Side-chain replacements in a minibinder against a DUF2690 domain-containing protein

The target was a DUF2690 domain-containing protein from Actinomycetes.

Target sequence: MTAVTGVAWVGLATPAQAAATCSWYSGQTGTSSNCDNKDPDVLAASCGNDGQTIYSTRLKRSYDGALNGPLLELRYSSSCRTVWGRLTGAWGTDADQGGCTVTVHRNSDGQEYSRKPAFGATNATVWSNTVYDAGVTAYVKAHCDTSPGYQYSGQTASY

Starting binder: MSELVLEYYEMFKKIYKKNKAEGFSDVAVKFLRKNRSKLTPEEFEELKQALIELYKEIFGDRPSN

Folding the sequences together gives this model.
């Protein structure tokens, strides 16, 4: 019964061996099962090490359309074939104001992962966990609430 | 920290300890809003800052979920 478990599925090489190994799975070939929903930050070689900003936009203020909000970036690691969102100049909720949320969205299946700044944070940089997107596309989006009652929002093109 | 704020702070810690599964931010927002009318604006801000510092003590700079 145990003869062909786990070890067989790993294989020595796959057709996608050129795909990057996700860093928290060192020694593994990247796939959705081992690259989704991972923190791109690094203790060693990881998706964060070769992250590049592909698209960026300031979030749009709701009452006048000004693009003067936090900076939203679509981050991509070619070594991991992953996308995540980064939001700079963000804030967390403190009961008087709502906070920010940054979200990555994969178009093929609608998978999303989100992150919020720490309770009470101001001027924070936060990022979502990753989606694996080899052969498909993803975009990132963000929303921030202020008090009293206006918001910032935005999203990038898909990559 | 004023004496009244300290009483609410200690009360929050007991409530959070019993409700960790809800998450710090959600428990804190509910607690602050529930008790806002029982505190002066200055006392409310003191409590808010104390809870912000408590978050940092427990989680460091880790983002909220």
């Amino acid at each position: 019964m145990t003869a062909v478990t786990g070890v067989a599925w790993v294989g020595l090489a796959t057709p996608a061996q050129a795909a990057a190994t996700c860093s928290w799975y060192s020694g593994q070939t990247g796939t959705s099962s081992n690259c989704d929903n991972k923190d791109p930050d690094v203790l060693a070689a990881s998706c964060g090490n070769d992250g590049q900003t592909i698209y960026s936009t300031r979030l749009k203020r709701s009452y006048d359309g000004a693009l003067n909000g936090p900076l939203l970036e679509l981050r991509y690691s070619s070594s991991c074939r992953t996308v995540w969102g980064r939001l700079t100049g963000a804030w967390g909720t403190d009961a008087d104001q709502g906070g920010c949320t940054v979200t990555v969205h994969r178009n093929s299946d609608g998978q999303e992962y989100s992150r919020k700044p720490a309770f009470g944070a101001t001027n924070a940089t936060v990022w979502s966990n990753t989606v694996y997107d080899a052969g498909v596309t993803a975009y990132v989006k963000a929303h921030c609430d202020t008090s009293p009652g206006y918001q910032y929002s935005g999203q990038t093109a898909s990559y | 920290m004023s004496e009244l704020v300290l009483e609410y702070y200690e009360m929050f810690k007991k409530i959070y300890k019993k409700n960790k599964a809800e998450g710090f931010s959600d428990v804190a927002v509910k607690f602050l809003r529930k008790n806002r009318s029982k505190l002066t604006p200055e006392e409310f801000e003191e409590l808010k800052q104390a809870l912000i510092e408590l978050y940092k003590e427990i989680f460091g700079d880790r983002p909220s979920n």

All structures and outcomes here were computed, so each verdict reflects a predicted interface and not a measured affinity.

The first step changed the starting binder's F to L at position 44 and I to T at position 52, and predicted binding was far weaker. In helix 3, F44 had grazed target D96 and I52 had rested against target F119 and G120. The variant could not be placed confidently, perhaps because the smaller, polar threonine covered that aromatic ring poorly.

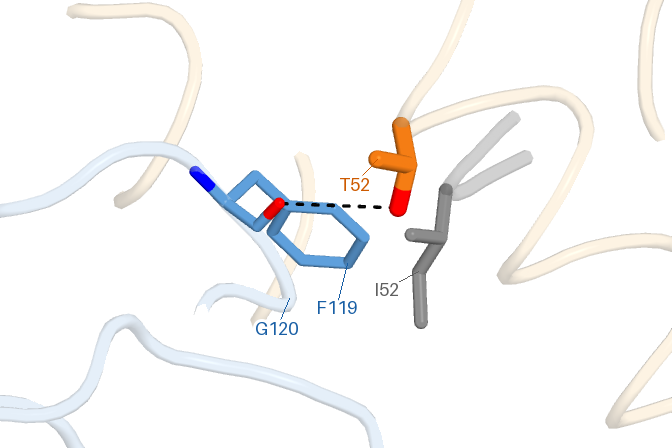
I to T at position 52, with the old side chain gray, the new one orange, and target F119 and G120 blue. Throughout, dashed lines are the polar contacts of just the one model drawn; some don't hold up in repeat predictions, and the text doesn't count them.

Again from the start, F to L at position 24 and V to F at position 29 were predicted to diminish binding greatly. On helix 2, F24 had touched target F119, while V29 lay against target T93 and A95. No reliable pose remained; either losing an aromatic partner or crowding the target loop could have been responsible.

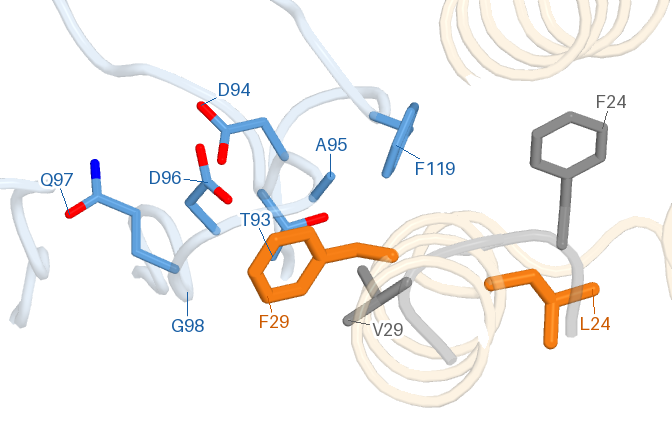
V to F at position 29 and F to L at position 24, near target T93, A95 and F119.

With R to K at position 36, I to W at position 52 and S to H at position 64, predicted binding was much weaker. R36 had formed a salt bridge with target D96, and S64 a backbone hydrogen bond with target K116. The new arrangement was uncertain, but tryptophan may have been too large for the space beside target F119.

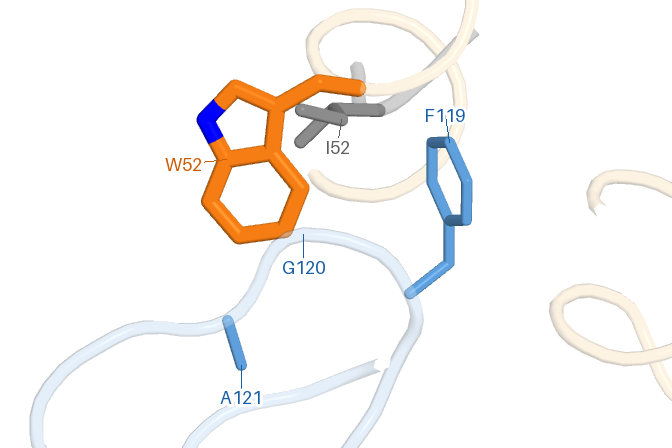
I to W at position 52, beside target F119, G120 and A121.

The next step combined S to Y at position 25, L to I at position 51 and Y to W at position 55, leaving predicted binding far weaker. All three original residues had touched target F119, L51 only lightly, and Y55 also met target A118. Larger rings may have overfilled this cluster, though no dependable pose showed it.

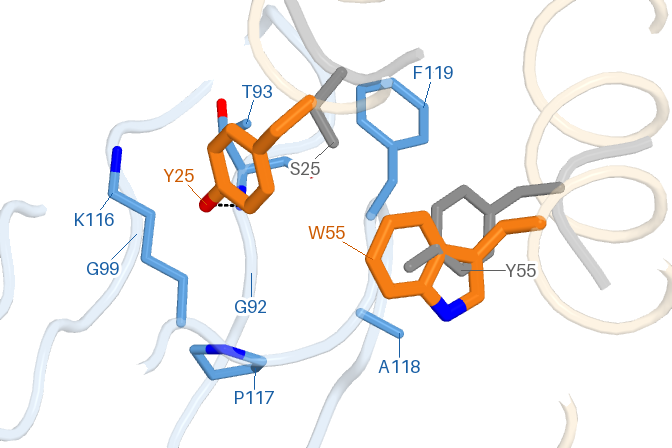
S to Y at position 25 and Y to W at position 55, near target T93, A118 and F119.

Replacements of S to V at position 25, L to K at position 32 and I to Y at position 52 were predicted to diminish binding sharply. L32 had made a nonpolar contact with target A95, while the other two flanked target F119. Charge beside the alanine or bulk around the ring could explain why the binder lost its defined placement.

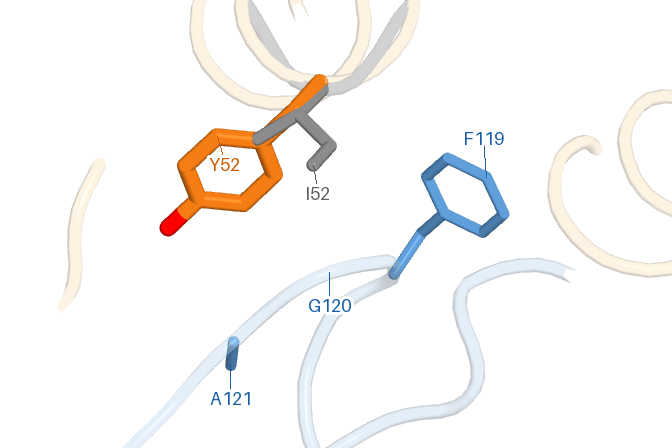
I to Y at position 52, overlaid on the earlier pose beside target F119, G120 and A121.

After R to Y at position 36 and N to D at position 65, predicted binding was much weaker. Tyrosine could not keep the salt bridge to target D96. The terminal N65 had hydrogen-bonded to target R115, and although aspartate might pair with arginine, there was no trustworthy pose to support that idea.

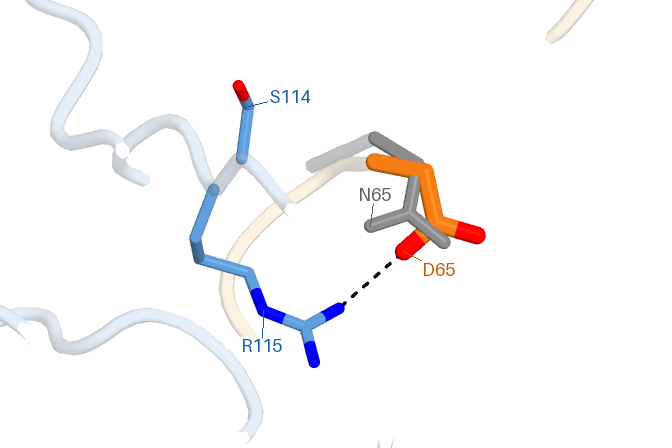
N to D at position 65, near target S114 and R115.

Together, S to F at position 25, I to N at position 52 and N to Y at position 65 made predicted binding far weaker. They altered two contacts with target F119 and the hydrogen-bond partner of target R115, leaving the pose unresolved. Polar asparagine was plausibly a poor neighbour for the target's ring. The starting design remained the running best.

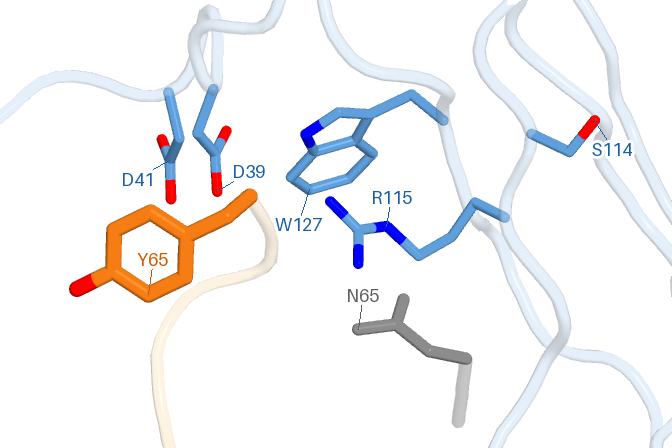
N to Y at position 65, overlaid on the earlier pose near target D41, R115 and W127.

The following step combined L to F at position 39, R to K at position 62 and S to I at position 64, and predicted binding was far stronger. In the binder's tail, I64 kept the backbone hydrogen bond to target K116 and added packing against target A118, which suited its nonpolar side chain. K62 brushed that alanine as arginine had, and loop position 39 made no steady target contact before or after. Binder R33 also gained packing against target A95. The added contacts offered a plausible explanation, but no replacement was tested alone. All three were carried forward in the new running best.

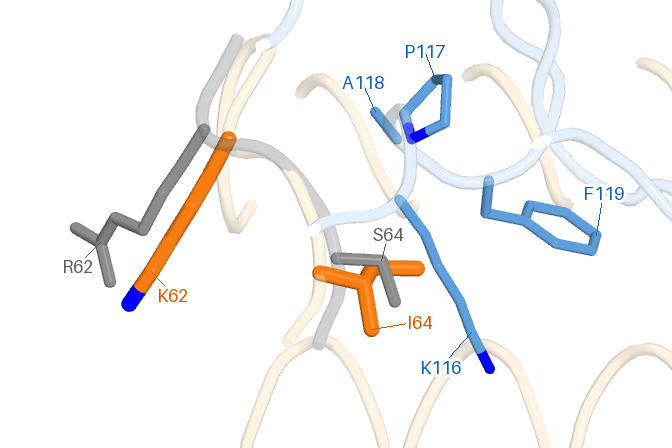
S to I at position 64 and R to K at position 62, along target K116 to F119.

On that background, A to M at position 28, I to Y at position 52 and Y to S at position 55 were predicted to diminish binding greatly. Each original residue had helped enclose target F119. Enlarging two and removing the ring of the third probably distorted the enclosure, and the binder had no reliable placement.

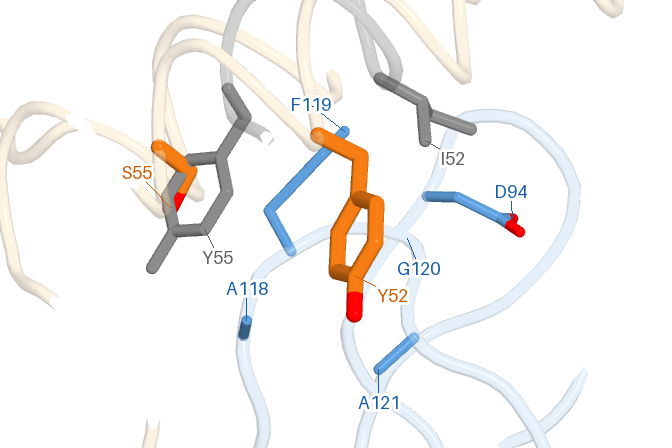
I to Y at position 52 and Y to S at position 55, near target A118, F119 and G120.

Changing R to H at position 36 and P to W at position 63 gave much weaker predicted binding. Histidine, shorter and mostly neutral, was unlikely to preserve the salt bridge to target D96. P63 had leaned on target R115 and may also have stiffened the tail. The new contacts could not be established.

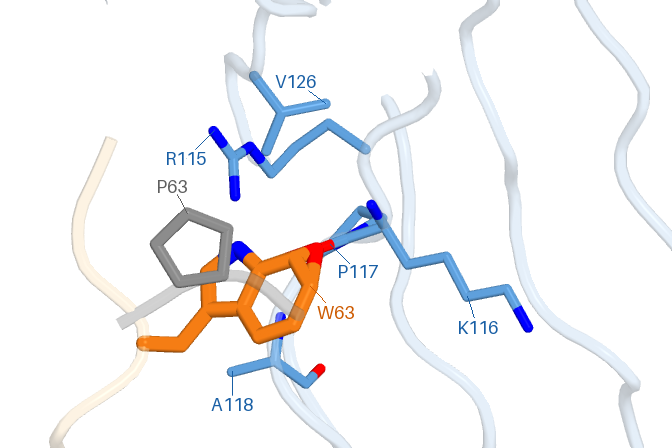
P to W at position 63, near target R115, K116 and V126.

With R to E at position 33 and K to M at position 48, predicted binding was far weaker. R33 had hydrogen-bonded to the backbone of target A95, and K48 had formed salt bridges with target D94 and D96. Removing two positive charges and adding a negative one likely suited this acidic loop poorly, and no convincing pose emerged.

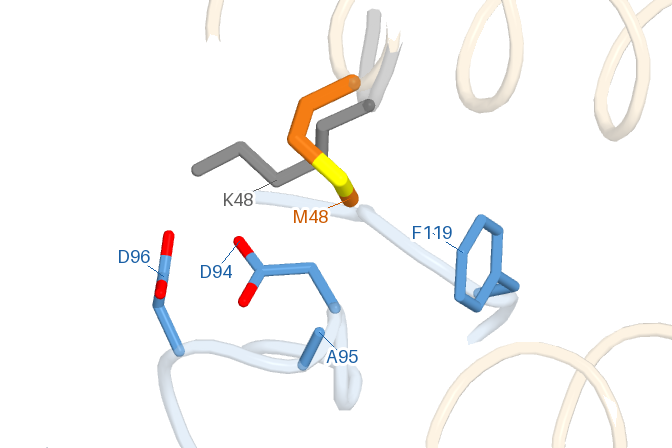
K to M at position 48, overlaid on the earlier pose beside target D94, A95 and D96.

Next came K to Y at position 48, I to N at position 52 and K to T at position 62, which were predicted to diminish binding sharply. K62 had only skimmed target A118, so the likelier costs were the lost charge near target D94 and D96 and the lost hydrophobic cover for target F119. The variant's placement was uncertain.

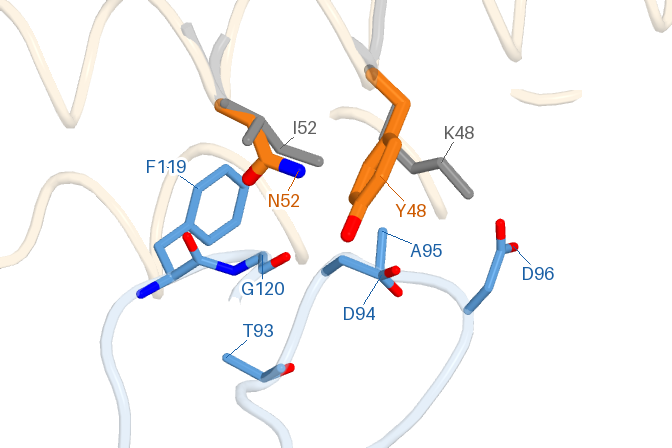
K to Y at position 48 and I to N at position 52, overlaid on the earlier pose near target D94, D96 and F119.

Replacements of D to K at position 26 and T to S at position 40 were predicted to boost binding. Neither position, in helix 2 and the following loop respectively, touched the target steadily before or after, so contacts did not explain the gain. A more positive binder may have suited the target's acidic loop. Both replacements entered the running best.

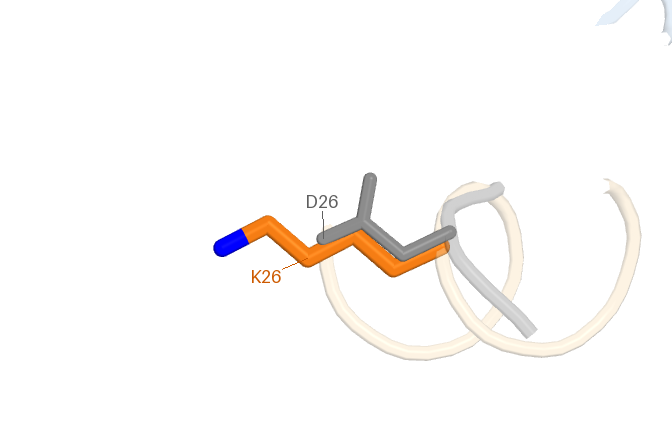
D to K at position 26, with no target residue close enough to be drawn.

When P to K at position 63 was paired with I to Y at position 64, predicted binding became far weaker. K63 grazed target W127 instead of resting on target R115. Y64 lay against target T125 and W127, giving up both the backbone bond to target K116 and the contact with target A118. The tail's new contacts apparently did not make up for the old ones.

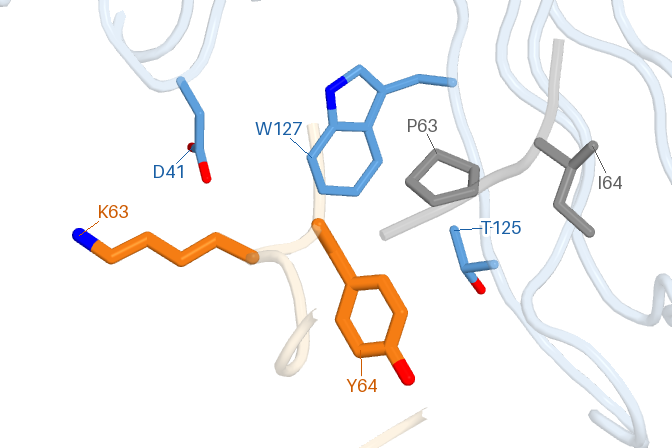
I to Y at position 64 and P to K at position 63, with the old binder overlaid on the new pose near target D41, T125 and W127.

The step with R to H at position 33 and I to V at position 52 gave weaker predicted binding. H33 still hydrogen-bonded to the backbone of target A95, and V52 still met target F119 and G120, so the contacts offered no clear cause. Reduced positive charge or looser packing by the smaller valine may have contributed.

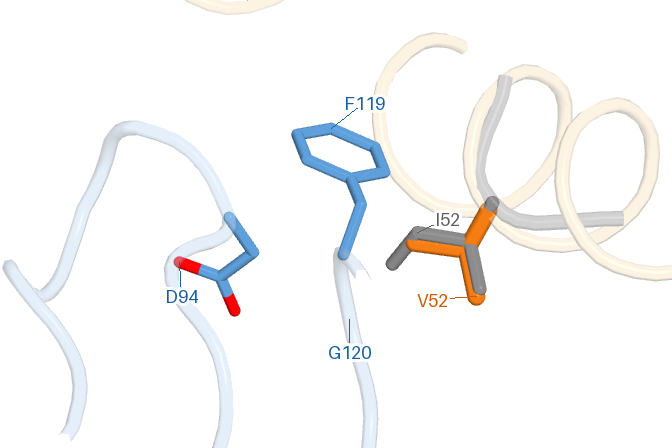
I to V at position 52, near target D94, F119 and G120.

Combining S to W at position 25, A to T at position 28 and Y to W at position 55 was predicted to diminish binding greatly. Each replacement enlarged a side chain that had touched target F119. Crowding was a reasonable inference, although the complex could not be modelled with confidence.

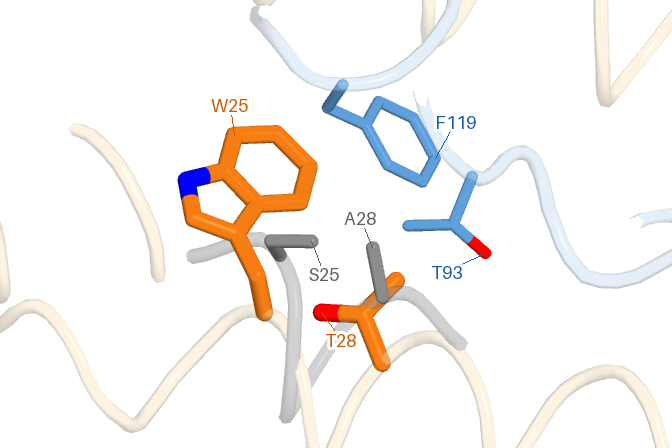
S to W at position 25 and A to T at position 28, overlaid on the earlier pose near target T93 and F119.

After R to M at position 33 and Y to T at position 55, predicted binding was much weaker. Methionine's side chain could not donate a hydrogen bond to the backbone of target A95, and threonine was probably too short to cover target A118 and F119 as tyrosine had. No dependable pose was found.

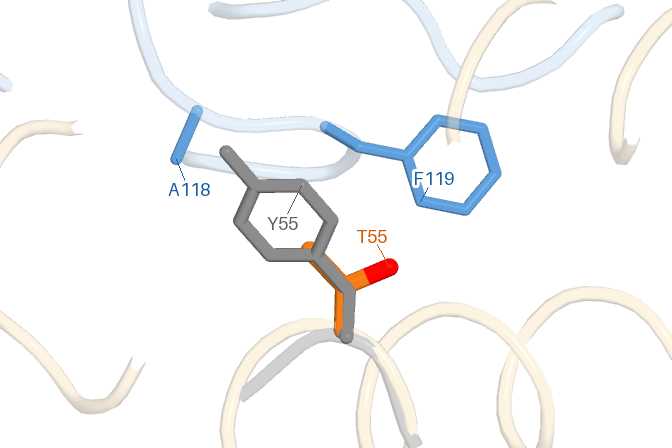
Y to T at position 55, overlaid on the earlier pose beside target A118 and F119.

Changing A to E at position 28, F to M at position 44 and K to L at position 48 left predicted binding far weaker. Glutamate put a charge where alanine had met target F119, leucine could not form salt bridges with target D94 and D96, and methionine replaced a ring at the edge of the interface. The charge changes seemed the likelier causes, but the pose was unresolved.

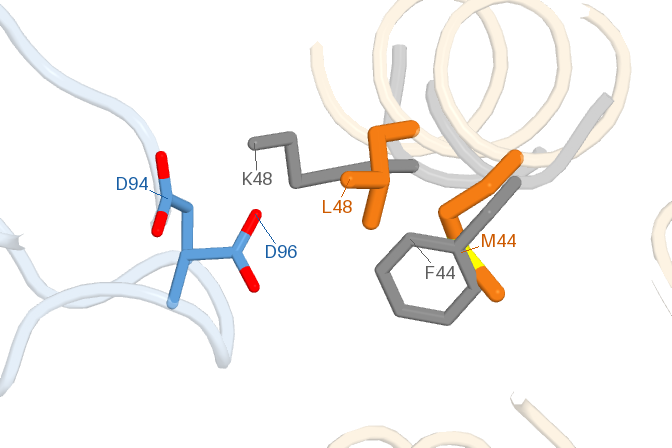
K to L at position 48 and F to M at position 44, overlaid on the earlier pose near target D94 and D96.

Together, A to R at position 28, I to M at position 52 and I to M at position 64 were predicted to diminish binding sharply. Arginine brought bulk and charge to a position facing target F119. Flexible methionines may also have fitted target F119 and A118 less snugly than the branched isoleucines, though the variant could not be placed reliably.

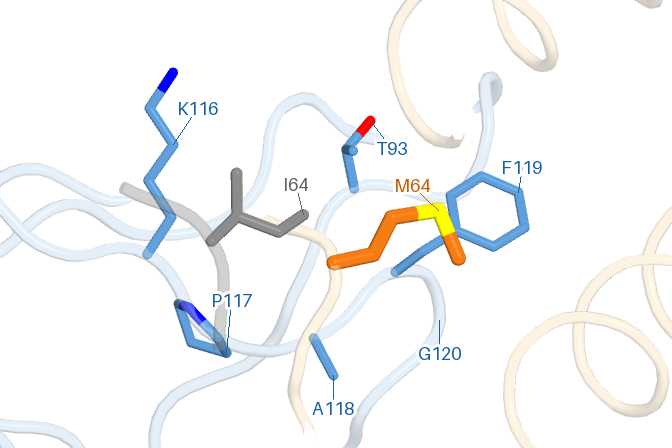
I to M at position 64, overlaid on the earlier pose near target K116, P117 and A118.

The overall best design carried D to K at position 26, L to F at position 39, T to S at position 40, R to K at position 62 and S to I at position 64. Its interface was confidently modelled, and its predicted binding was far stronger than that of the start.

Final binder: MSELVLEYYEMFKKIYKKNKAEGFSKVAVKFLRKNRSKFSPEEFEELKQALIELYKEIFGDKPIN

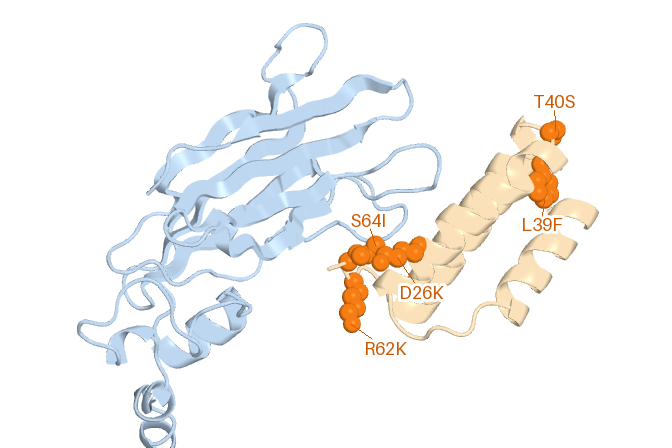
The final complex, with the target pale blue, the binder pale orange and side chains that differ from the start as orange spheres.

The predictions favored a close-fitting, uncharged enclosure for target F119, built from aromatic F24 and Y55, small S25 and A28, and branched I52 on the binder. Along the target loop from T93 to D96, they favored nonpolar V29 and L32, a hydrogen-bond donor in R33, and positive R36 and K48 facing the aspartates. In the binder's tail, they favored P63 and N65 against target R115, with I64 holding target K116 through its backbone and covering target A118.

Variants fared poorly when they added bulk or charge around target F119, shrank binder I52 or Y55, removed positive charge facing the acidic loop, or drew the tail away from target K116. Even conservative replacements in the helical interface appeared only in designs with weaker predicted binding, while the gains came from steps that changed the tail or positions without steady target contact. Because every step combined replacements, these preferences for individual positions remained inferences.